Researcher: The target is a YchJ-like middle NTF2-like domain-containing protein from Legionella. Its site spans helices, strands and loops, mixing nonpolar and charged side chains.

Target sequence: MKSCPCGSPSDYEHCCAPYHKNIKKAENPETLMRSRYSAYYFANMDYIERTMKGKALVGFDKEAMQKRAQHVCWLNLQVLSAETPQPKKGYVEFVAKYMEADKIKSIHEISEFACIDDAWFYIDGKHSQQIKQKKEEKINRNQPCPCGSQRKYKNCHAKNRI

The starting minibinder, 74 residues long: VSAAERRARRRLLRRIVRAFRRAARLPNTEATNRLMLRAISALRLQFMFDGDEDGLADPYFRKFADQFIERNAQ

This is the structural model for those sequences.
């Protein structure tokens, strides 16, 4: 049994799949954020689009994001904090690491969420203060692939370049 | 990223900013709104996937997204 990409101990079918299939609505900002991470993992940009409102949706190009995301391998999600300081507003701080073009890269963001008509939506993201992160790390061809397959990178995700 | 890549990204950012500002000064039409959105989409892609290492694109994205929303509000 393999865990959901979002980092939950449950498998995908019992964790994020109900949200992606529009069977359930996320109950809080952290749940929404984790379900959106899984959507990026599977390049499900329809879910990304329908879970955004306001500034986050402005200039969203689903087809461009879909195409780009198919060359990205998401490696790890670390939720640093989740707060709901007001009944219908929440914030989640996270670090997500991904592999693209022979490099490991990361995003550190504080995401803003709002509850509108009893559903949570991603509204905005801000660069977080001052986590010391390496911006990029090159992946050696002969090292174990960062994806965890135990295959050498050159025989695993190096083949997904371009 | 290399110094050459950083310079190229800054040049691209300046072109995107110029394109948005030019479109935003024109009358509010479907065509000019598409130009503004295309510029915002380019900033978004750079912010999300290419990293905004110098923090240069994010302030423009926020400003331009607010301008677009206000221009087309309600």
């Amino acid at each position: 049994m393999k865990s959901c990409p979002c980092g939950s101990p449950s498998d995908y079918e019992h964790c994020c799949a109900p949200y992606h299939k529009n069977i359930k609505k996320a109950e809080n900002p952290e749940t929404l954020m984790r379900s959106r991470y899984s959507a990026y993992y599977f390049a499900n940009m329809d879910y990304i689009e329908r879970t955004m409102k306001g500034k986050a949706l402005v200039g969203f190009d689903k087809e461009a994001m879909q195409k780009r995301a198919q060359h990205v391998c998401w490696l790890n999600l670390q939720v640093l904090s989740a707060e709901t300081p007001q009944p219908k507003k929440g914030y989640v701080e996270f670090v997500a690491k991904y592999m693209e073009a022979d490099k490991i890269k990361s995003i550190h963001e504080i995401s803003e969420f709002a509850c509108i008509d009893d559903a949570w939506f991603y509204i905005d993201g801000k660069h977080s203060q001052q986590i010391k992160q390496k911006k990029e790390e090159k992946i050696n061809r002969n090292q174990p692939c960062p994806c965890g397959s135990q295959r050498k990178y050159k025989n695993c995700h190096a083949k997904n370049r371009i | 990223v290399s110094a050459a890549e950083r310079r190229a990204r800054r040049r691209l950012l300046r072109r995107i900013v110029r394109a948005f500002r030019r479109a935003a000064r024109l009358p509010n039409t479907e065509a000019t709104n598409r130009l503004m959105l295309r510029a915002i989409s380019a900033l978004r892609l750079q912010f999300m996937f290419d990293g905004d290492e110098d923090g240069l694109a994010d302030p423009y994205f926020r400003k331009f997204a607010d301008q677009f929303i206000e221009r087309n509000a309600q």

Modeller: All structures and binding outcomes here are computed, not measured. Each design mutates the best binder so far, called the reference, and is compared with it.

Researcher: Binder loop residue Glu53 sits near the like-charged target Glu136. So if I introduce Glu53His, does binding go down?

Modeller: Yes, predicted binding drops sharply. The binder cannot be placed reliably, so contacts don't explain why.

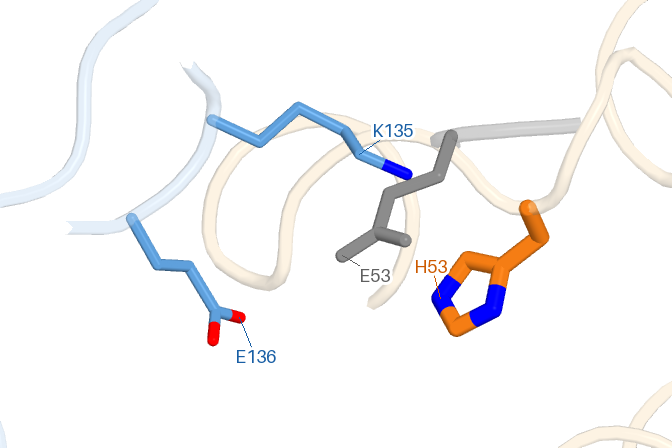
Glu53His near target Lys135 and Glu136, with the old side chain gray, the new one orange and target residues blue. Only one of the repeated predictions is pictured each time, with dashes for its possible hydrogen bonds; a bond that most other predictions lack is treated as absent in the text.

Researcher: Ile69, in binder helix 3, rests against target Lys55 and Val58. Would Ile69Glu be worth keeping?

Modeller: No, predicted binding declines. Glutamate retains Val58 but loses Lys55, and binder Phe68 loses Val58. This patch probably prefers a nonpolar partner.

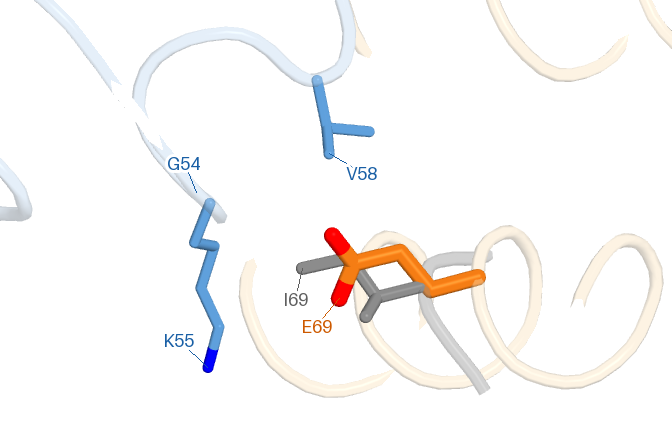
Ile69Glu beside target Lys55 and Val58.

Researcher: Arg62, in helix 3, forms a salt bridge with target Asp124, hydrogen-bonds to Gly125's backbone, touches Lys126 and lies near Lys55. What does Arg62Lys do to the strength of the complex?

Modeller: Nothing notable is predicted, so arginine stays. Lysine preserves the salt bridge and hydrogen bond, which apparently suffices.

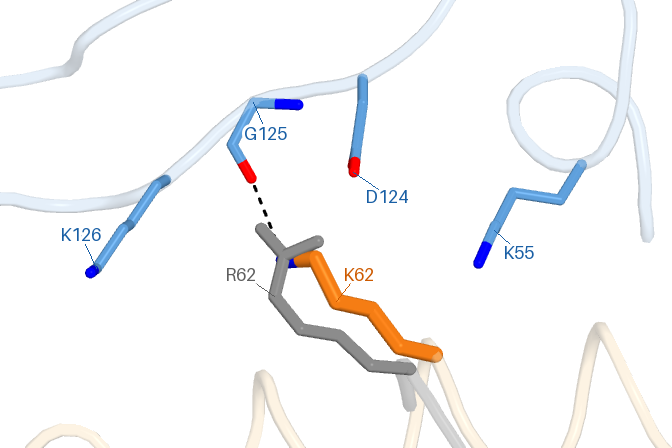
Arg62Lys with target Lys55, Asp124, Gly125 and Lys126.

Researcher: Ser41, in binder helix 2, touches target Gly59 and hydrogen-bonds to its backbone. Is Ser41Tyr likely to gain or lose affinity?

Modeller: It is predicted to lose a great deal. No dependable pose emerges; the ring may be too bulky so near the target backbone.

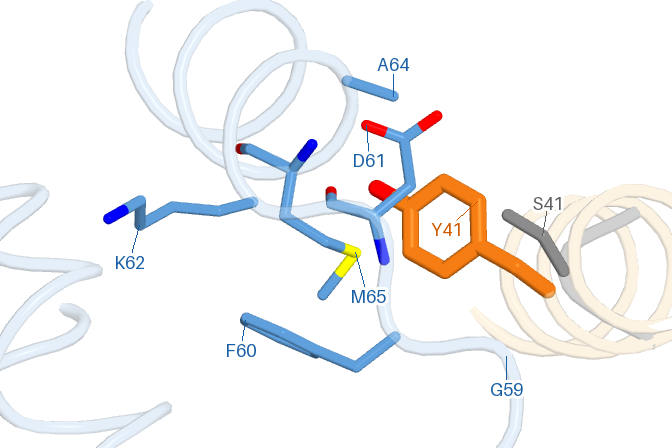
Ser41Tyr, overlaid on the earlier design's pose, near target Gly59, Phe60 and Asp61.

Researcher: Arg44, in helix 2, hydrogen-bonds to the backbones of target Ala56 and Val58 and touches Phe60, while binder Ile69 contacts target Lys55 and Val58. How does Arg44Met + Ile69Glu affect the favourability of binding?

Modeller: It goes down in the prediction, and the pose is uncertain. Methionine cannot supply arginine's hydrogen bonds, but Ile69Glu already hurts alone, so methionine's share is unclear.

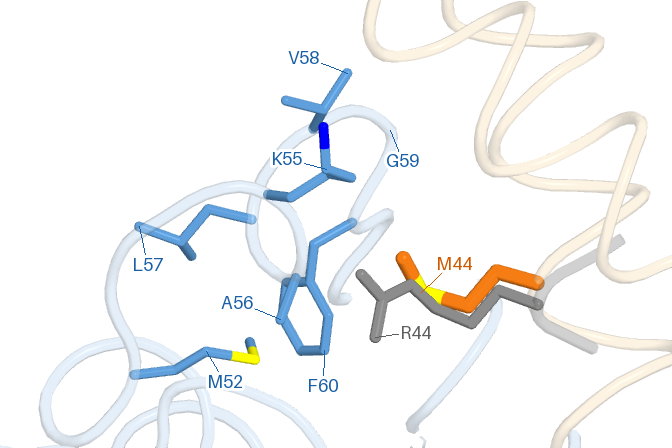
Arg44Met near target Ala56, Val58 and Phe60.

Researcher: Asp58, in helix 3, only grazes target Gly125. If I introduce Asp58Tyr, does binding go down?

Modeller: No, predicted binding goes up, and this becomes the reference. Tyrosine hydrogen-bonds to Gly125's backbone and lies against target Gly125 and His127. Its reach to this strand probably outweighs losses elsewhere, including binder Ser41's contacts with target Gly59.

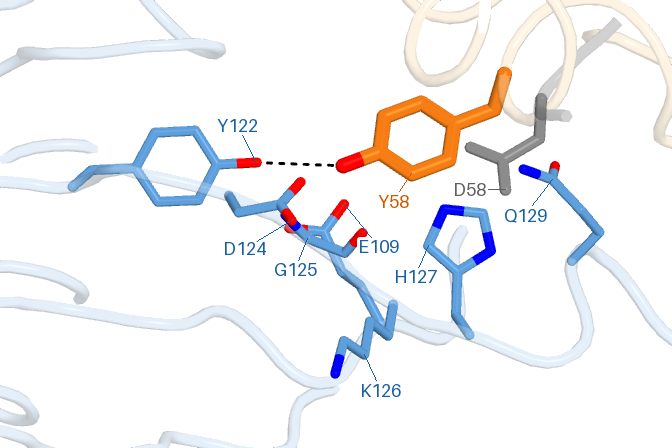
Asp58Tyr beside target Gly125, Lys126 and His127.

Researcher: Ala19, in helix 1, has no stable target contact, and binder Glu53 touches target Glu136. Would Ala19Arg + Glu53Asp be worth adopting?

Modeller: Not especially; predicted binding barely changes, and the reference stands. Arg19 makes no lasting contact either, and Asp53 keeps the negative charge near Glu136.

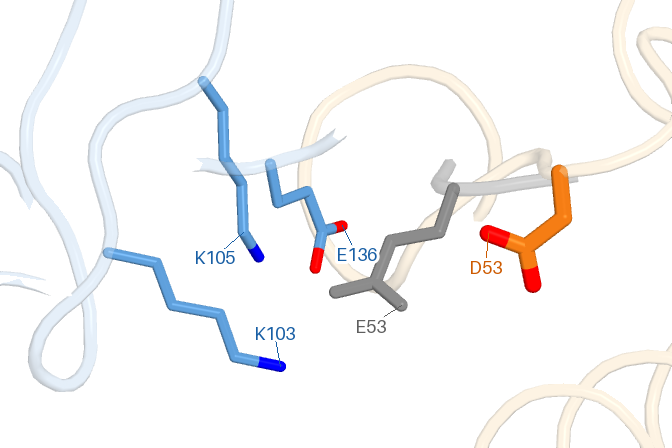
Glu53Asp near target Lys103, Lys105 and Glu136.

Researcher: Ala65, in helix 3, nestles against target Lys55 and Val58. What does Ala65Arg do to the complex?

Modeller: It strengthens the modelled complex and is carried forward. Arginine keeps both contacts, hydrogen-bonds to Lys55's backbone and forms a salt bridge with target Asp124. These gains seem to outweigh the like charge of Lys55 and its lost salt bridge with binder Asp66.

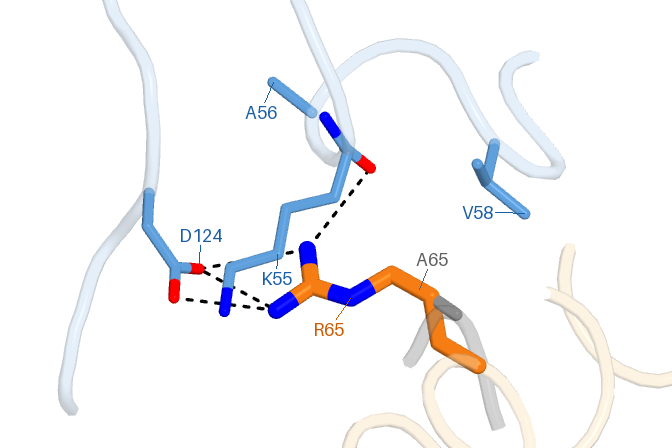
Ala65Arg with target Lys55, Val58 and Asp124.

Researcher: Binder Arg44 now touches target Met65 alongside its earlier partners, while binder loop residue Asp54 has no steady partner. Is Arg44Ile + Asp54Gly likely to gain or lose affinity?

Modeller: A large loss is predicted, with no trustworthy pose. Removing arginine's hydrogen bonds or loosening the loop with glycine could each contribute.

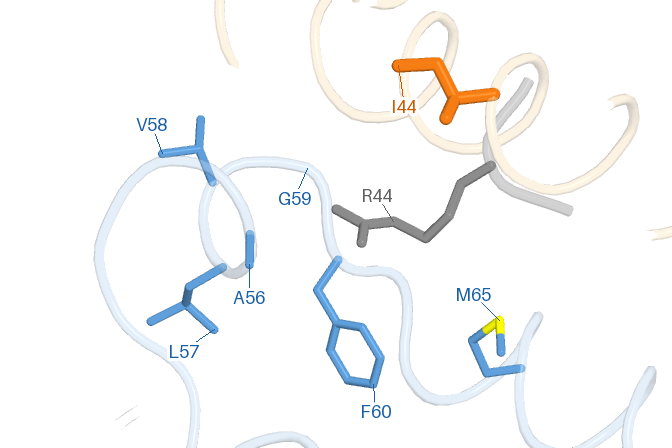
Arg44Ile near target Ala56, Val58, Phe60 and Met65.

Researcher: Asp50, in helix 2, pairs with target Arg68, lies near Glu100 and makes a backbone hydrogen bond to Lys105. Pro59, in helix 3, lacks stable target contacts. How does Asp50Met + Pro59Arg affect the favourability of binding?

Modeller: It is predicted to go up, and both mutations join the reference. Met50 gives up the salt bridge but makes backbone hydrogen bonds to target Tyr98 and Lys105. Arg59 reaches target Gln129, and binder Met48 gains target Trp74. Relieving repulsion from Glu100 may help, but neither mutation can be credited alone.

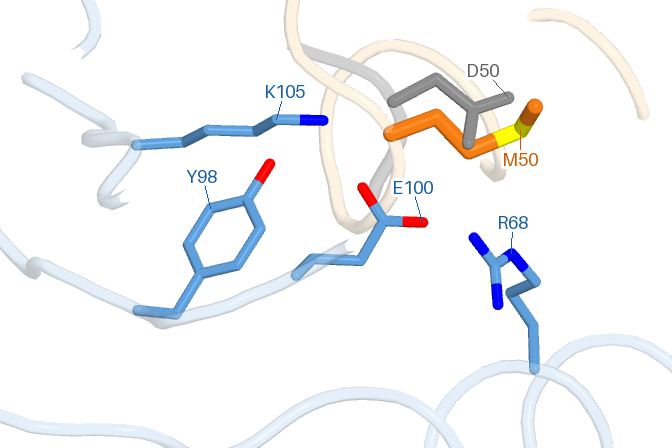
Asp50Met among target Arg68, Tyr98, Glu100 and Lys105.

Researcher: Arg9, in helix 1, forms a salt bridge with target Glu136 near Lys105, and binder Arg44 still holds the target backbone. If I introduce Arg9Asn + Arg44Asn, does binding go down?

Modeller: Yes, predicted binding drops. Asn9 loses the salt bridge, and Asn44 merely brushes target Met65. Asparagine can donate hydrogen bonds but is probably too short to replace those of Arg44.

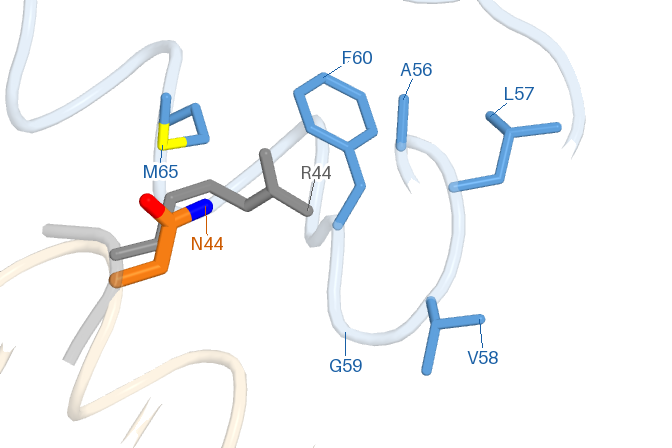
Arg44Asn near target Ala56, Val58 and Met65.

Researcher: Arg38, in helix 2, makes no lasting target contact. Would Arg38Ser be worth keeping?

Modeller: Not especially; computed binding hardly moves, so it is left out. Serine doesn't engage the target either.

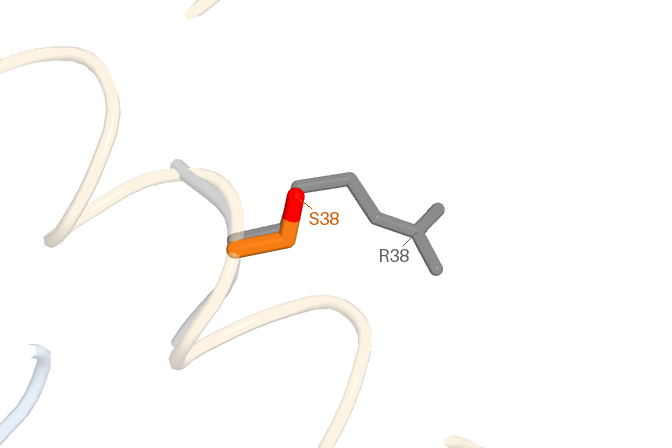
Arg38Ser, with no target residue close enough to draw.

Researcher: Met48, in helix 2, sits against target Tyr40, Trp74 and Ile107, while binder loop residue Asp52 skims target Glu136. What does Met48Val + Asp52Lys do to the complex?

Modeller: It greatly weakens the modelled complex. Val48 trades those partners for target Met65. Lys52 makes a backbone hydrogen bond to Glu136, but binder Glu5 and Arg9 lose their salt bridges. Valine's short reach and the charge reversal may both matter.

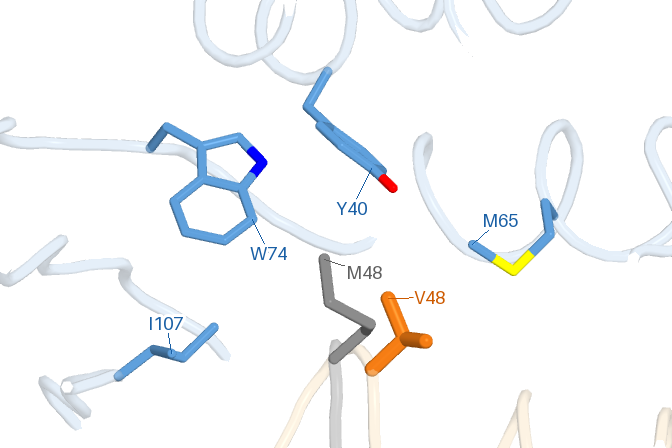
Met48Val among target Tyr40, Met65, Trp74 and Ile107.

Researcher: Binder Arg9 still pairs with target Glu136, near Lys105. Is Arg9Met likely to gain or lose affinity?

Modeller: Likely neither; predicted affinity holds, and arginine stays. Methionine makes no steady contact, so that salt bridge looks dispensable. This points to Arg44Asn as the likelier cause of the asparagine pair's decline.

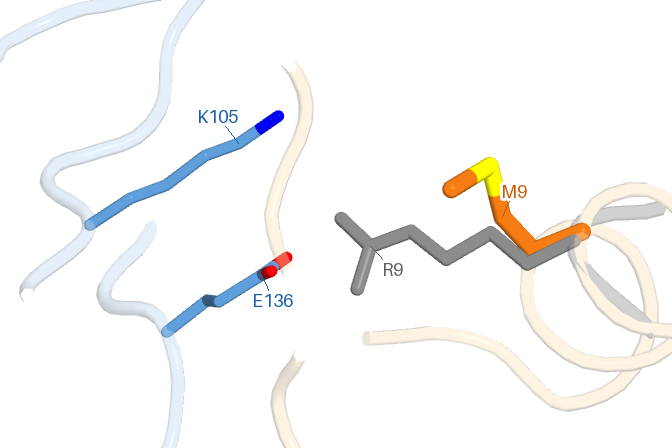
Arg9Met near target Lys105 and Glu136.

Researcher: Phe47, in helix 2, leans on target His127. How does Phe47Trp affect the favourability of binding?

Modeller: It is essentially unaffected in the prediction, so phenylalanine remains. Tryptophan keeps His127 and adds target Ile107, but binder Met48 loses target Trp74, perhaps cancelling the gain.

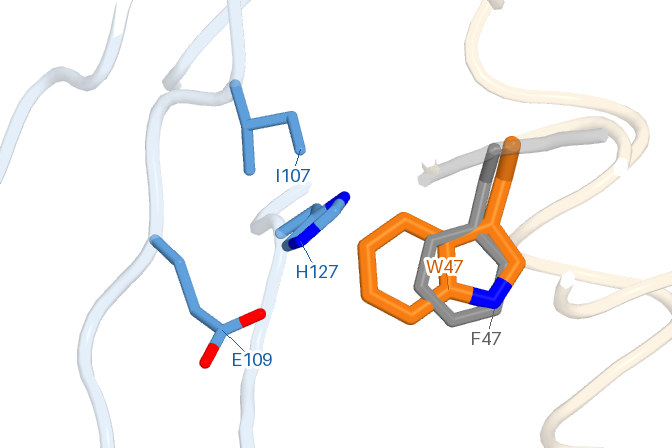
Phe47Trp beside target Ile107, Glu109 and His127.

Researcher: Phe49, in helix 2, is surrounded by target Tyr40, Met65, Arg68, Ala69, Val72 and Trp74. If I introduce Phe49Leu, does binding go down?

Modeller: No, predicted binding holds steady, and the reference is unchanged. Leucine keeps all those partners except Tyr40, suggesting that this pocket doesn't require an aromatic ring.

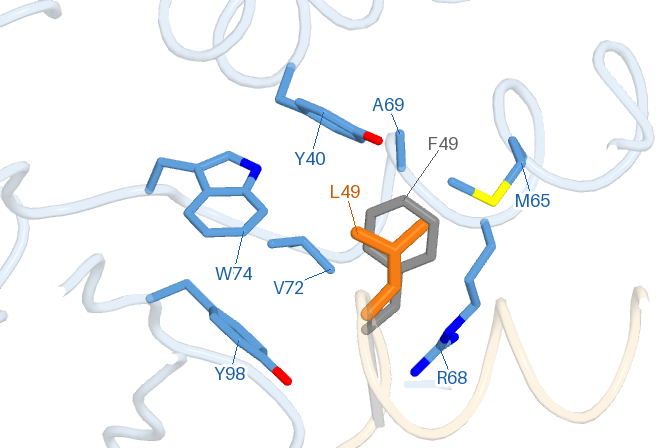
Phe49Leu among target Tyr40, Met65, Val72 and Trp74.

Researcher: Binder Arg44 bonds to the backbones of target Ala56 and Val58 and contacts Phe60 and Met65. Would Arg44Phe be worth adopting?

Modeller: No, predicted binding declines. Phenylalanine retains only Met65. As with the other replacements here, the missing hydrogen bonds are a plausible cause.

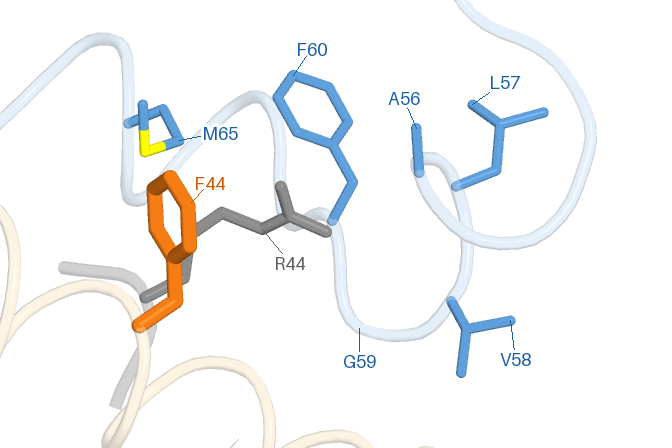
Arg44Phe near target Ala56, Val58, Phe60 and Met65.

Researcher: Binder Phe49 still fills the pocket around target Met65 and Trp74. What does Phe49Val do to the strength of the complex?

Modeller: It is predicted to weaken it severely. Valine touches only target Arg68 and Val72. Unlike leucine, it seems too short to fill the pocket.

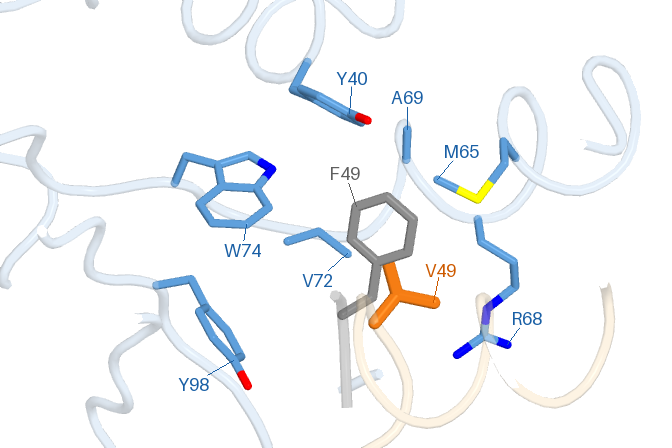
Phe49Val among target Met65, Arg68, Val72 and Trp74.

Researcher: Which design comes out best overall?

Modeller: The one carrying Asp50Met + Asp58Tyr + Pro59Arg + Ala65Arg. It is predicted to bind far better than the start, with a confidently modelled interface.

Its sequence: VSAAERRARRRLLRRIVRAFRRAARLPNTEATNRLMLRAISALRLQFMFMGDEDGLAYRYFRKFRDQFIERNAQ

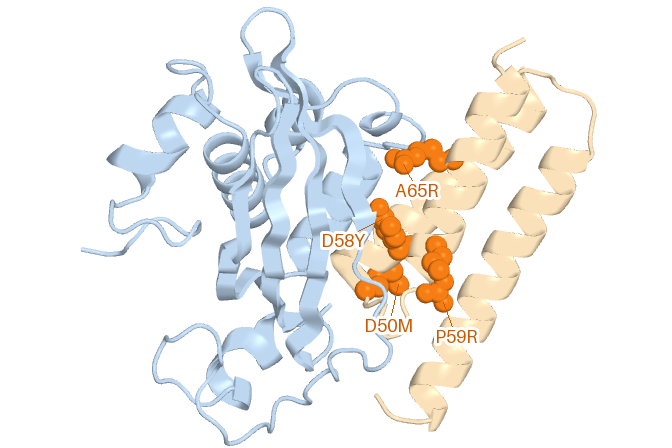
The final complex, with the target pale blue, the binder pale orange and side chains that differ from the start as orange spheres.

Researcher: What does this target want from a binder?

Modeller: On binder helix 2, the predictions favour arginine at 44 to hydrogen-bond with the target backbone, and a sizeable nonpolar residue, phenylalanine or leucine, at 49. Methionine looks useful at 48 and 50, though that evidence comes from paired mutations.

On helix 3, they favour tyrosine at 58 against the target strand around Gly125, arginine or lysine at 62 and arginine at 65 to pair with target Asp124, and nonpolar isoleucine at 69 against target Val58.

They argue against replacing binder Arg44, and against tyrosine at 41, valine at 49, histidine at 53, glutamate at 69 and the combination Met48Val + Asp52Lys.